The binder covers a patch on a plant short-chain dehydrogenase/reductase, where the edge of a β-sheet lies between two helices and their adjoining loops. The sequence shown may be just one domain of the enzyme, and the binder is a 113-residue nanobody.

Target: MWWFERNDLSGFSASSTAEQVTEGIDGSGLTAIVTGASSGIGFETARVLALRGVHVVMAVRNIAAGNEVQGTIIKENPCAKVNAMELDLSSIASVRKFATEFNSSGLPLNILM

Starting nanobody: EVQLVESGGGVVQPGGSLRLSCVASRITRPILQMAWYRQTPGNQRDWLATINLGGSPNYADSVKGRFTVSRDNAKNTVYLQMNSLRPEDTALYYCRDITRDYWGQGTLVTVSS

Predicted complex (target, then binder):
């Protein structure tokens, strides 16, 4: 939401979007796990990292929502490398299952968000 | 290196059905997500469906209800069942290992009277 200001105000802070901040960065060969990726800041983080060539694993509690978000990203960017995986951070069993499945994929882990 | 080979394309009448297969070979680790795309000349590849390791599918709106993706992990094979085919479905169909960003060679589907 933009500030509602009178003219001459300096109150428009320079908030950089993730897209502006990462412009020109080549993330090819990197793999990121992004928690909370089905909405809000997590979604934007996943989308922008994928735009920059990063392989993004979206760690989500609701896998159906994660799959929907994955489809949205891939529809807009067909070359995006985005995968949804179920993760419930409140469950040690879920965390162990996630780690086992991720390790079995052979992907590196370069970024954890 | 994973190798993906699509098959099952051909010529079919409008309203007809085809079943595409994508066989993955040279696999040393499970493929977390497989996807189907299609491409017409001069256009980007369009995403159609994904299916995760557990068999949970996701579809683009344009094919939901007509196409069904499935996988047989023992055979390292992913299928695309295409029903109620239309001339607009004429395209080169690709499978993709999203995790490793590998593509098959494509199989041609022509829907024509």
């Amino acid at each position: 939401m933009w500030w509602f200001e009178r003219n001459d105000l300096s109150g428009f802070s320079a908030s950089s979007t993730a897209e502006q901040v990462t412009e020109g960065i080549d993330g090819s060969g990197l793999t990121a796990i992004v928690t909370g990726a089905s909405s809000g800041i997590g979604f934007e983080t996943a989308r922008v990292l994928a735009l920059r060539g990063v392989h993004v694993v979206m760690a989500v509690r609701n896998i159906a929502a994660g799959n929907e978000v994955q489809g949205t990203i891939i529809k807009e960017n067909p070359c995006a490398k985005v995968n949804a995986m179920e993760l419930d951070l409140s469950s040690i069993a879920s965390v162990r299952k996630f780690a086992t499945e991720f390790n079995s994929s052979g992907l590196p882990l370069n970024i954890l968000m | 290196e994973v190798q993906l080979v699509e098959s099952g394309g051909g010529v079919v009448q409008p309203g007809g059905s085809l079943r595409l297969s994508c066989v993955a070979s040279r696999i040393t680790r499970p493929i977390l997500q497989m996807a189907w795309y299609r491409q017409t000349p001069g256009n980007q590849r369009d995403w159609l469906a994904t299916i995760n390791l557990g068999g949970s599918p996701n579809y683009a709106d344009s094919v939901k209800g007509r196409f069904t993706v499935s996988r047989d992990n023992a055979k390292n094979t992913v299928y695309l069942q295409m029903n109620s085919l239309r001339p607009e479905d004429t395209a080169l169909y690709y499978c993709r290992d999203i995790t490793r960003d590998y593509w098959g060679q494509g199989t041609l589907v022509t829907v024509s009277s």

Numbering runs sequentially along each chain and follows no antibody scheme. All structures and binding effects here are computed estimates that have not been tested by experiment.

On the target, the strands supply H55, V57 and K81 through M85. One helix carries N67, Q70, G71 and I74 and leads into a loop at P78, while the other carries E101, S104 and S105 and gives way to a loop at G106 and L107. Every mutation is in the binder and is made on the current lead, which at first is the starting nanobody.

## Mutant 1: Q33K/N58D

With Q33K in CDR1 and N58D in CDR2, computed binding goes down. In the current lead, binder Q33 hydrogen-bonds to target Q70 and rests against target N83, while binder N58 bonds to the backbone of target N67. The mutant replaces these neutral amides with charges and cannot be placed reliably on the target, so neither mutation can be singled out.

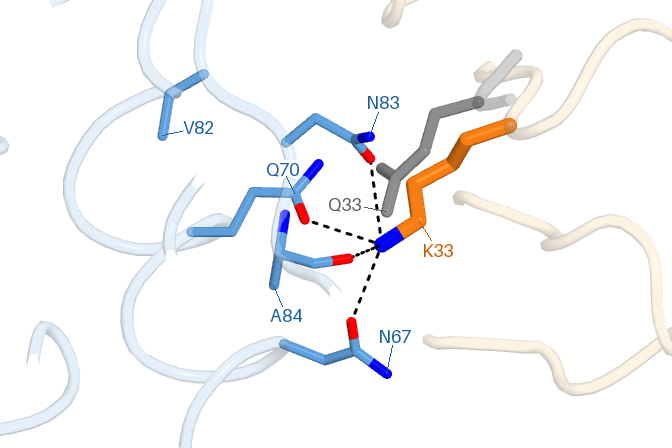
Q33K near target Q70 and N83, with the old side chain in gray, the new one in orange and target residues in blue. The close-ups each come from a single predicted structure, whose polar contacts are dashed; the text goes by what most predictions agree on, which may be fewer bonds.

## Mutant 2: R29K

R29K, in CDR1, leaves predicted affinity essentially unchanged, and the arginine stays. It hydrogen-bonds to the backbone of target N103 and lies along target S104, S105 and G106. Lysine keeps only the contacts with S105 and G106, which suggests that the arginine's hydrogen bond is worth little.

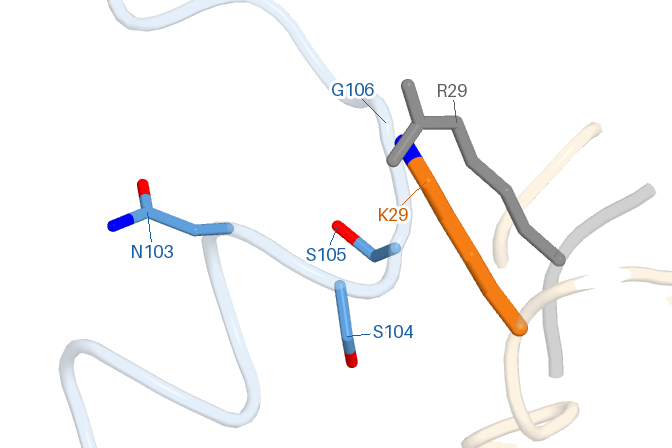
R29K beside target N103, S104, S105 and G106.

## Mutant 3: L32Y/N52D/D101E

The triple mutant L32Y/N52D/D101E is predicted to bind more weakly. Beforehand, binder L32 in CDR1 leans on target S105, binder N52 in CDR2 grazes target I63 and N67, and binder D101 in CDR3 lies against target K81. The mutations add a ring, introduce a charge and lengthen an acid, but no dependable binding mode emerges to show which matters.

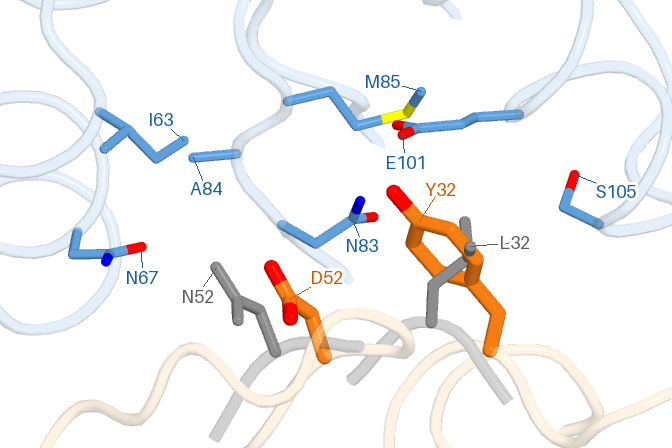
L32Y and N52D with target I63, N67, M85, E101 and S105.

## Mutant 4: N58R

N58R alone scores below the current lead. The asparagine's hydrogen bond and packing at target N67 give way to an uncertain placement of the whole binder. A long, positively charged side chain may fit poorly against this helix, though there are no reliable new contacts to confirm it.

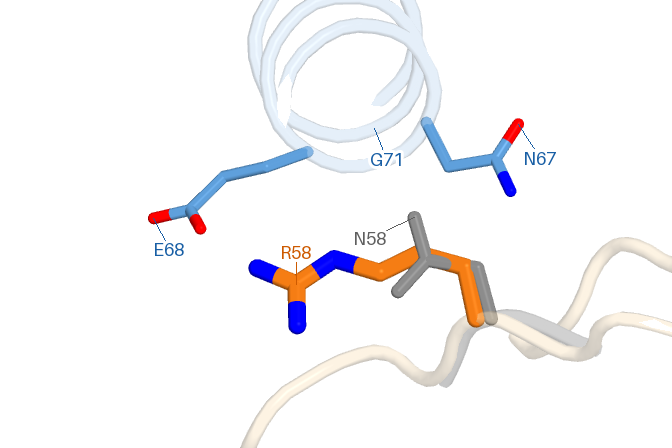
N58R near target N67, E68 and G71.

## Mutant 5: P30Q

Predicted affinity increases with P30Q in CDR1, and this mutant becomes the current lead. Proline only brushes target S104, and glutamine is hardly closer to target S104 and S105. The larger changes lie elsewhere: binder T50 meets target I74, binder N52 hydrogen-bonds to target N67, and binder D61 forms a salt bridge with target K75, while binder R29, Y37 and W47 give up some packing. Removing proline's backbone constraint may let the binder settle differently.

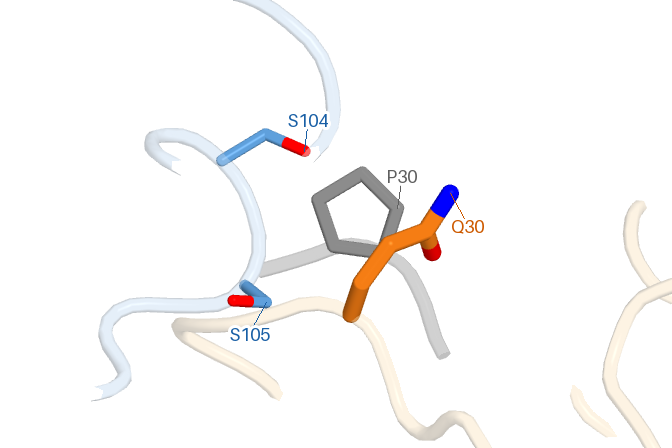
P30Q next to target S104 and S105.

## Mutant 6: R29L/N52G

R29L/N52G is predicted to destabilize the complex. In the current lead, binder R29 lies against target S105 and G106, and binder N52 hydrogen-bonds to target N67 and Q70. Glycine has no side chain to make those bonds, and leucine brings a greasy group to a polar helix end. Either could contribute, but the mutant's position is too uncertain to tell.

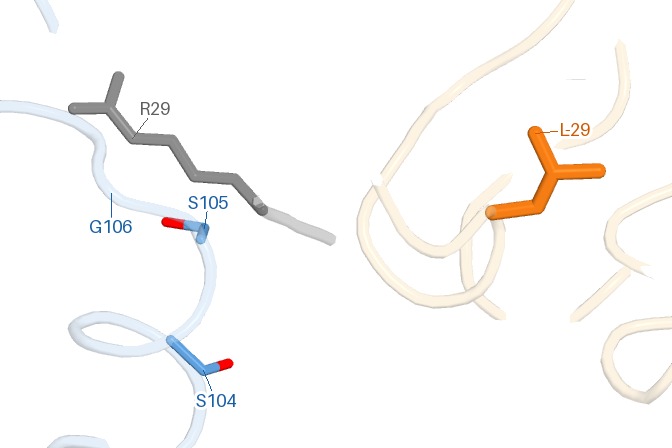
R29L near target S104, S105 and G106, with the mutant laid onto the earlier design's pose.

## Mutant 7: Q33W

Computed binding goes up sharply with Q33W, which is carried forward. Glutamine at this point hydrogen-bonds to the backbone of target A80 and V82. Tryptophan instead lies across target H55, V57, N83 and M85, and the binder shifts. Binder T50 and N58 now bond to target Q70, while the contacts gained with P30Q disappear.

The likely reason for the gain is that the broad indole ring covers nonpolar surface on neighboring strands, notably target V57 and M85, which a slim amide leaves exposed.

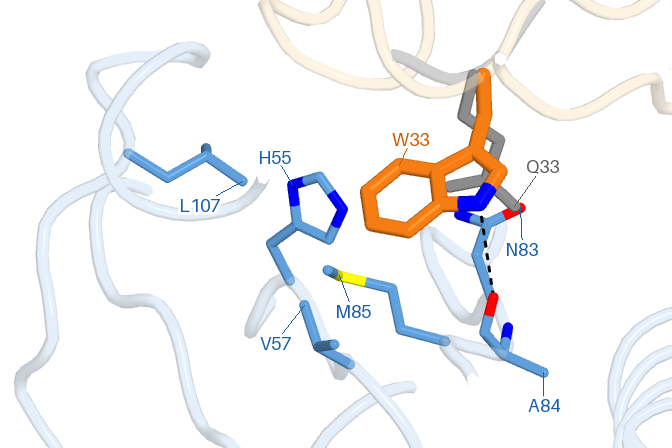
Q33W with target H55, V57, N83 and M85, with the old binder laid onto the new pose.

## Mutant 8: N58Q/I98K/R100A

Combining N58Q with the CDR3 mutations I98K and R100A decreases predicted affinity. Binder Q58 preserves the asparagine's contacts with target N67 and Q70. Binder K98 gives up isoleucine's packing against target K81 but hydrogen-bonds to target V82 and N83, and binder A100 loses arginine's faint contact with target S105.

The bond from binder T50 to target Q70 also goes, as does the salt bridge from binder D101 to target K81. A new positive charge near that lysine may be unfavorable, although no mutation is isolated here.

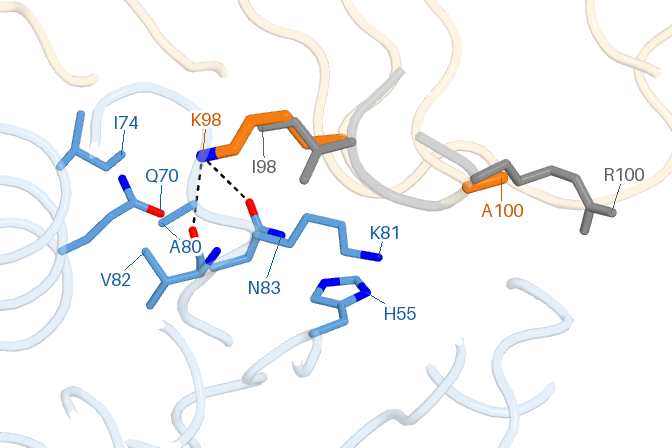
I98K and R100A with target H55, K81, V82 and N83.

## Mutant 9: R29H/R96W/D101W

R29H/R96W/D101W scores far below the current lead. Three charged binder residues become aromatic: R29, which lies on target S105 and G106; R96 in CDR3, which bonds to the backbone of target C79; and D101, which pairs with target K81. Modeling finds no convincing arrangement for the mutant, so the loss belongs to the combination.

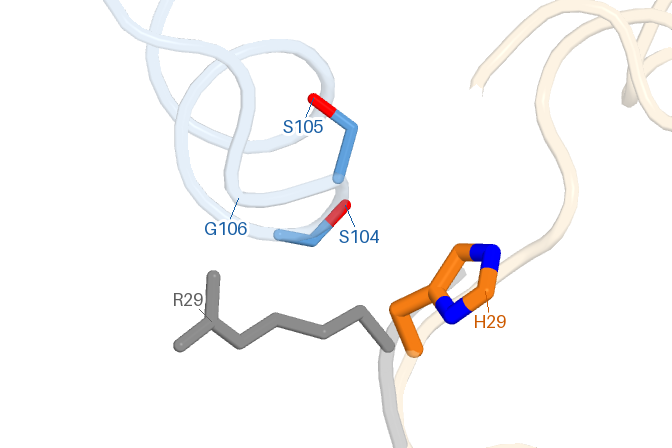
R29H near target S104, S105 and G106, with the mutant laid onto the earlier design's pose.

## Mutant 10: R29N/N58F/R100H

R29N/N58F/R100H is predicted to bind more tightly and takes over as the current lead. Binder N29 keeps arginine's contacts with target S105 and G106. Binder F58 trades asparagine's hydrogen bonds for packing along target N67, Q70 and G71, where glycine leaves room for a ring. Binder H100 turns a glancing contact with target S105 into a hydrogen bond to its backbone.

Nearby, the backbone of binder T99 bonds to target H55, while binder T50 releases target Q70. The three mutations share the credit.

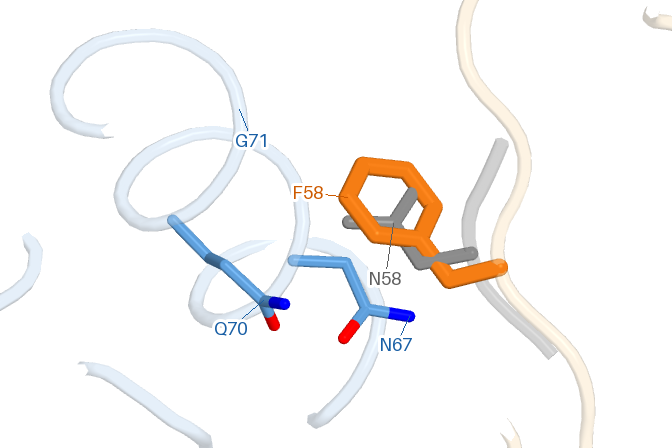
N58F against target N67, Q70 and G71.

## Mutant 11: L32V/D101Y

L32V/D101Y scores about level with the current lead and is not kept. The shorter valine scarcely reaches target E101 and S105, on which leucine rests. Tyrosine gives up the salt bridge to target K81 but lies against target H55 and K81 and hydrogen-bonds to target N83. Binder W33 and I98 gain bonds to that strand as binder Y37, W47 and F58 lose contacts, so gains and losses may cancel.

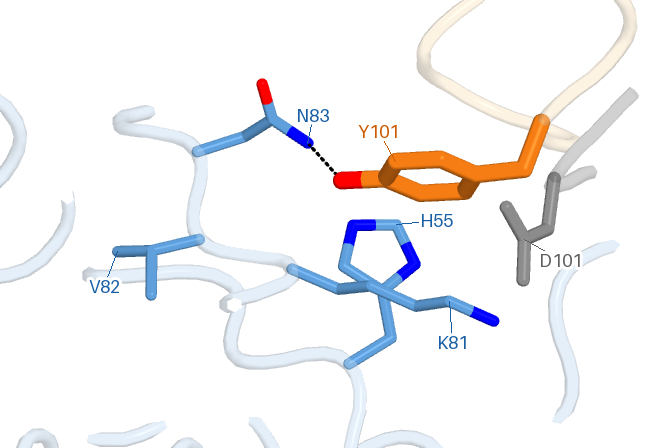
D101Y with target H55, K81, V82 and N83.

## Mutant 12: W33Q

The reversion W33Q is predicted to destabilize the complex greatly, and tryptophan stays. Its packing on target V57, N83 and M85 is replaced by weak contacts scattered from target Q70 to N83. The binder shifts, and binder L32 and W103 lose their hold on target E101 and C79, respectively. This supports the view that the indole anchors the interface.

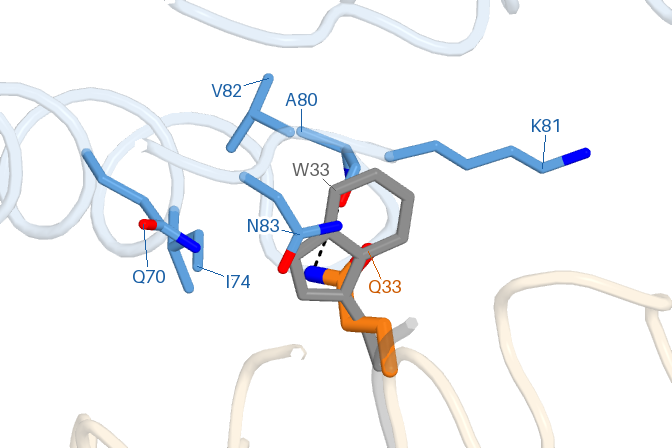
W33Q near target Q70, I74, K81 and N83, with the old binder laid onto the new pose.

## Mutant 13: F58D

Computed binding holds steady with F58D, and the current lead keeps phenylalanine. Aspartate touches target N67 but no longer covers target Q70 and G71. Binder W33 gains a bond to the backbone of target A84, while binder L32 leaves target E101. The ring at 58 thus appears dispensable, which cautions against crediting it for the gain in mutant 10.

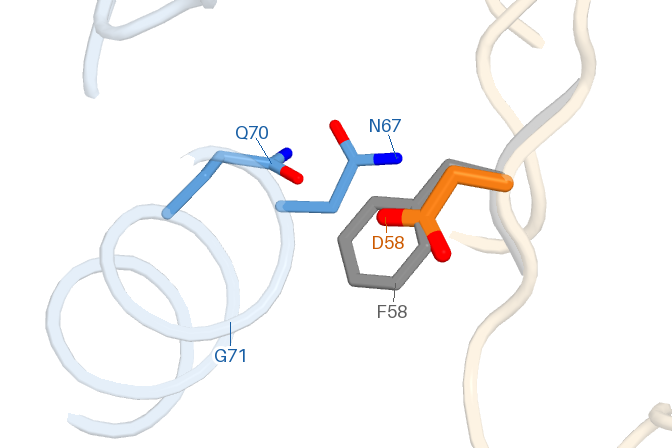
F58D beside target N67, Q70 and G71.

## Mutant 14: Q30L/W33H/H100Q

Predicted affinity decreases steeply with Q30L/W33H/H100Q. Binder Q30 has by now settled against target S104 with a backbone-to-backbone hydrogen bond, which is lost with leucine. Binder H33 retains target N83 but misses V57 and M85, and binder Q100 has no lasting contact to replace histidine's bond to target S105.

The binder shifts, and new contacts with target Q70, K75 and N83 fail to compensate. Losing the indole is a plausible cause given mutant 12, but the other mutations may contribute.

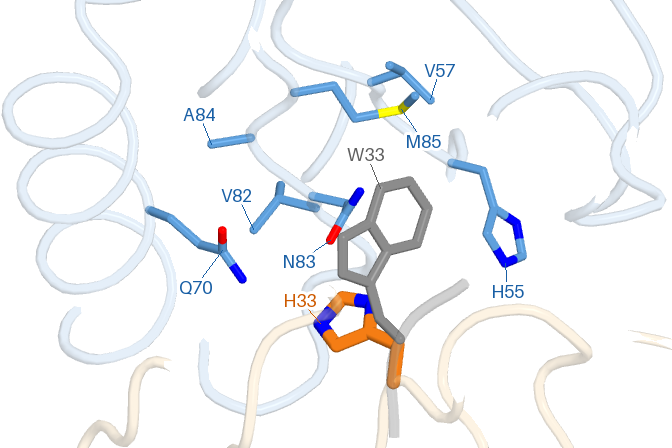
W33H with target H55, V57, N83 and M85.

## Mutant 15: N29K

N29K makes no appreciable difference to computed binding, so asparagine remains. Both side chains lie against target S105 and G106. Together with mutant 2, this suggests that the position accepts polar residues of different length and charge.

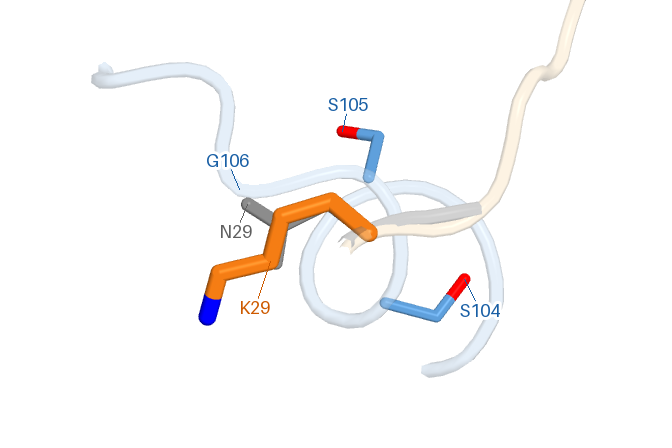
N29K next to target S104, S105 and G106.

## Mutant 16: H100Y

The H100Y mutant is predicted to bind much more weakly. Tyrosine keeps histidine's hydrogen bond to the backbone of target S105 and adds one to target G106. However, binder T99 loses its bond to target H55, and binder F58 loses contact with target Q70. The longer side chain may displace CDR3 and disturb the wider fit, although the contacts do not fully explain so large a drop.

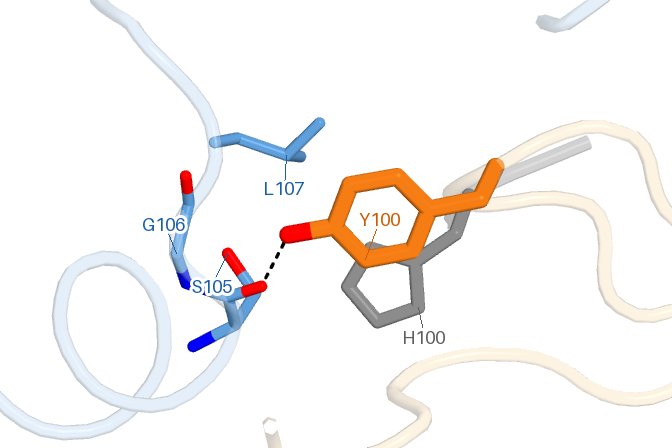
H100Y near target S105, G106 and L107.

## Mutant 17: W33S

With W33S, computed binding goes down. Serine hydrogen-bonds to target Q70 and N83 but cannot cover target V57 and M85 as tryptophan does. Binder L32, Y37 and W47 find new packing, while the salt bridge from binder D101 to target K81 breaks. Polar bonds at position 33 seem a poor substitute for buried nonpolar surface.

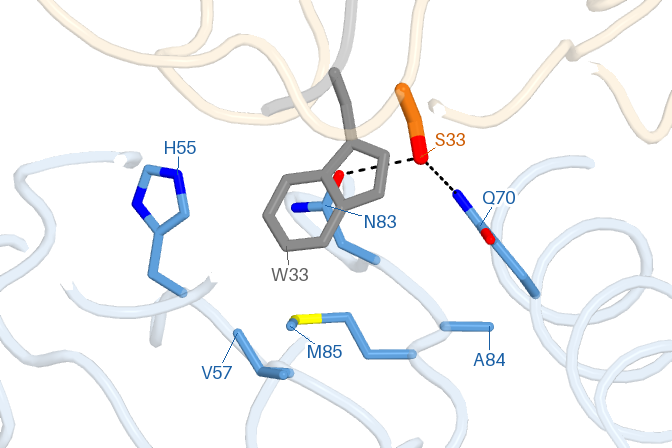
W33S with target V57, Q70, N83 and M85.

## Mutant 18: I98A/D101W

I98A/D101W is predicted to stabilize the complex and becomes the current lead. Alanine gives up isoleucine's packing on target K81 and N83, and its backbone hydrogen-bonds to target N83. Tryptophan loses the salt bridge but lies against target H55 and K81 and bonds to H55. Binder Y37, R96 and W103 let go of the loop at target P78 and C79.

The smaller residue at 98 may make room for the indole, though neither mutation is tested alone. D101W also appears in mutant 9, so its value may depend on the accompanying residues.

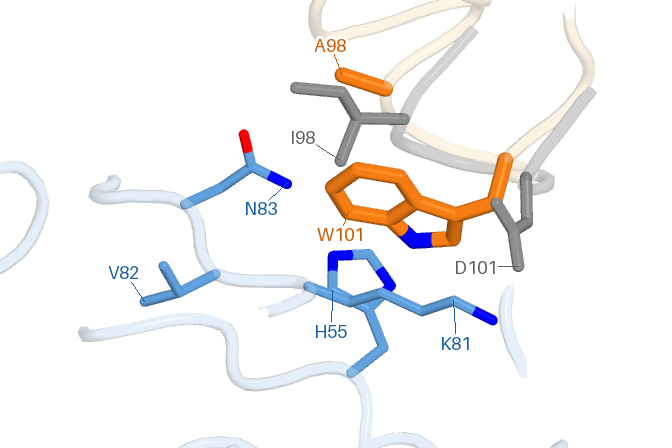
D101W and I98A with target H55, K81, V82 and N83.

## Mutant 19: L32M/W33F/F58W

L32M/W33F/F58W scores far below the current lead. Binder M32 keeps leucine's contacts and adds target M85, while binder W58 leaves target G71 but hydrogen-bonds to target Q70. Binder F33 still covers target N83 and M85, yet it misses V57 and lacks tryptophan's bond to the backbone of target A84. Binder W101 gains contact with target V82 and N83 without rescuing the result. The loss fits the other replacements of W33 but cannot be assigned to W33F alone.

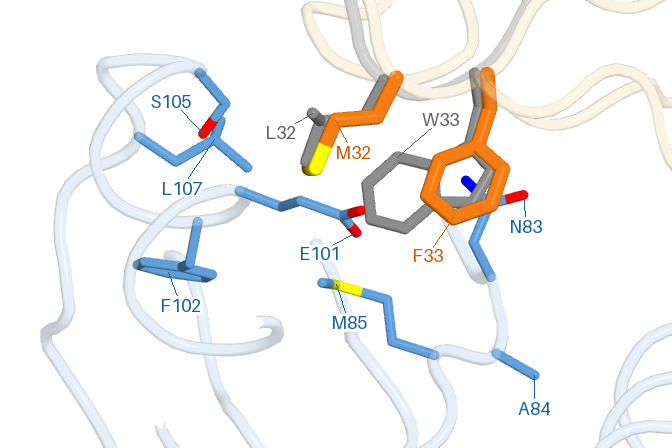
L32M and W33F with target N83, A84, M85, E101 and S105.

## What the predictions favor

The best design overall is mutant 18, which carries R29N/P30Q/Q33W/N58F/I98A/R100H/D101W. It is predicted to bind far more tightly than the starting nanobody, and its interface is modeled with confidence.

Final nanobody: EVQLVESGGGVVQPGGSLRLSCVASRITNQILWMAWYRQTPGNQRDWLATINLGGSPFYADSVKGRFTVSRDNAKNTVYLQMNSLRPEDTALYYCRDATHWYWGQGTLVTVSS

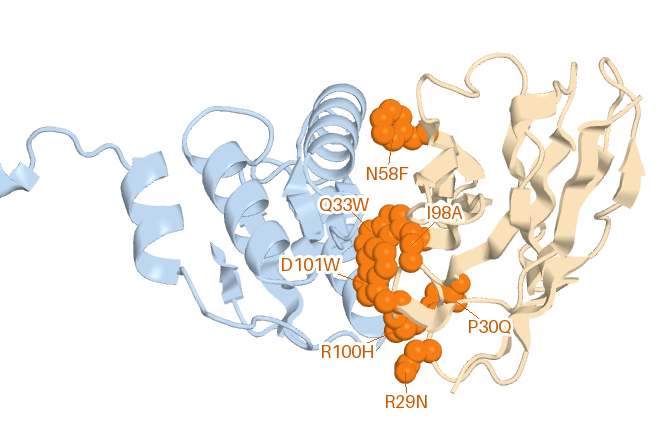
The whole final complex, with the target in pale blue, the binder in pale orange and the side chains that differ from the start as orange spheres.

Above all, the predictions favor tryptophan at binder position 33, covering target V57, N83 and M85 and bonding to the backbone of A84. Beside it, they favor a small residue at 98 paired with tryptophan at 101, which together engage target N83, H55 and K81. The salt bridge to K81 appears replaceable.

Around target S104 to G106, the preferred binder residues are glutamine over proline at 30 and histidine over tyrosine at 100, with leucine retained at 32. Binder position 29 tolerates several polar side chains. Along the other helix, binder W47 rests on target I74, and position 58 accepts either phenylalanine or aspartate.

The predictions argue against a smaller side chain at binder position 33, tyrosine at 100 and, at least in the starting design, arginine at 58. They also give no reason to add hydrogen bonds at the expense of the packing across the target's strands.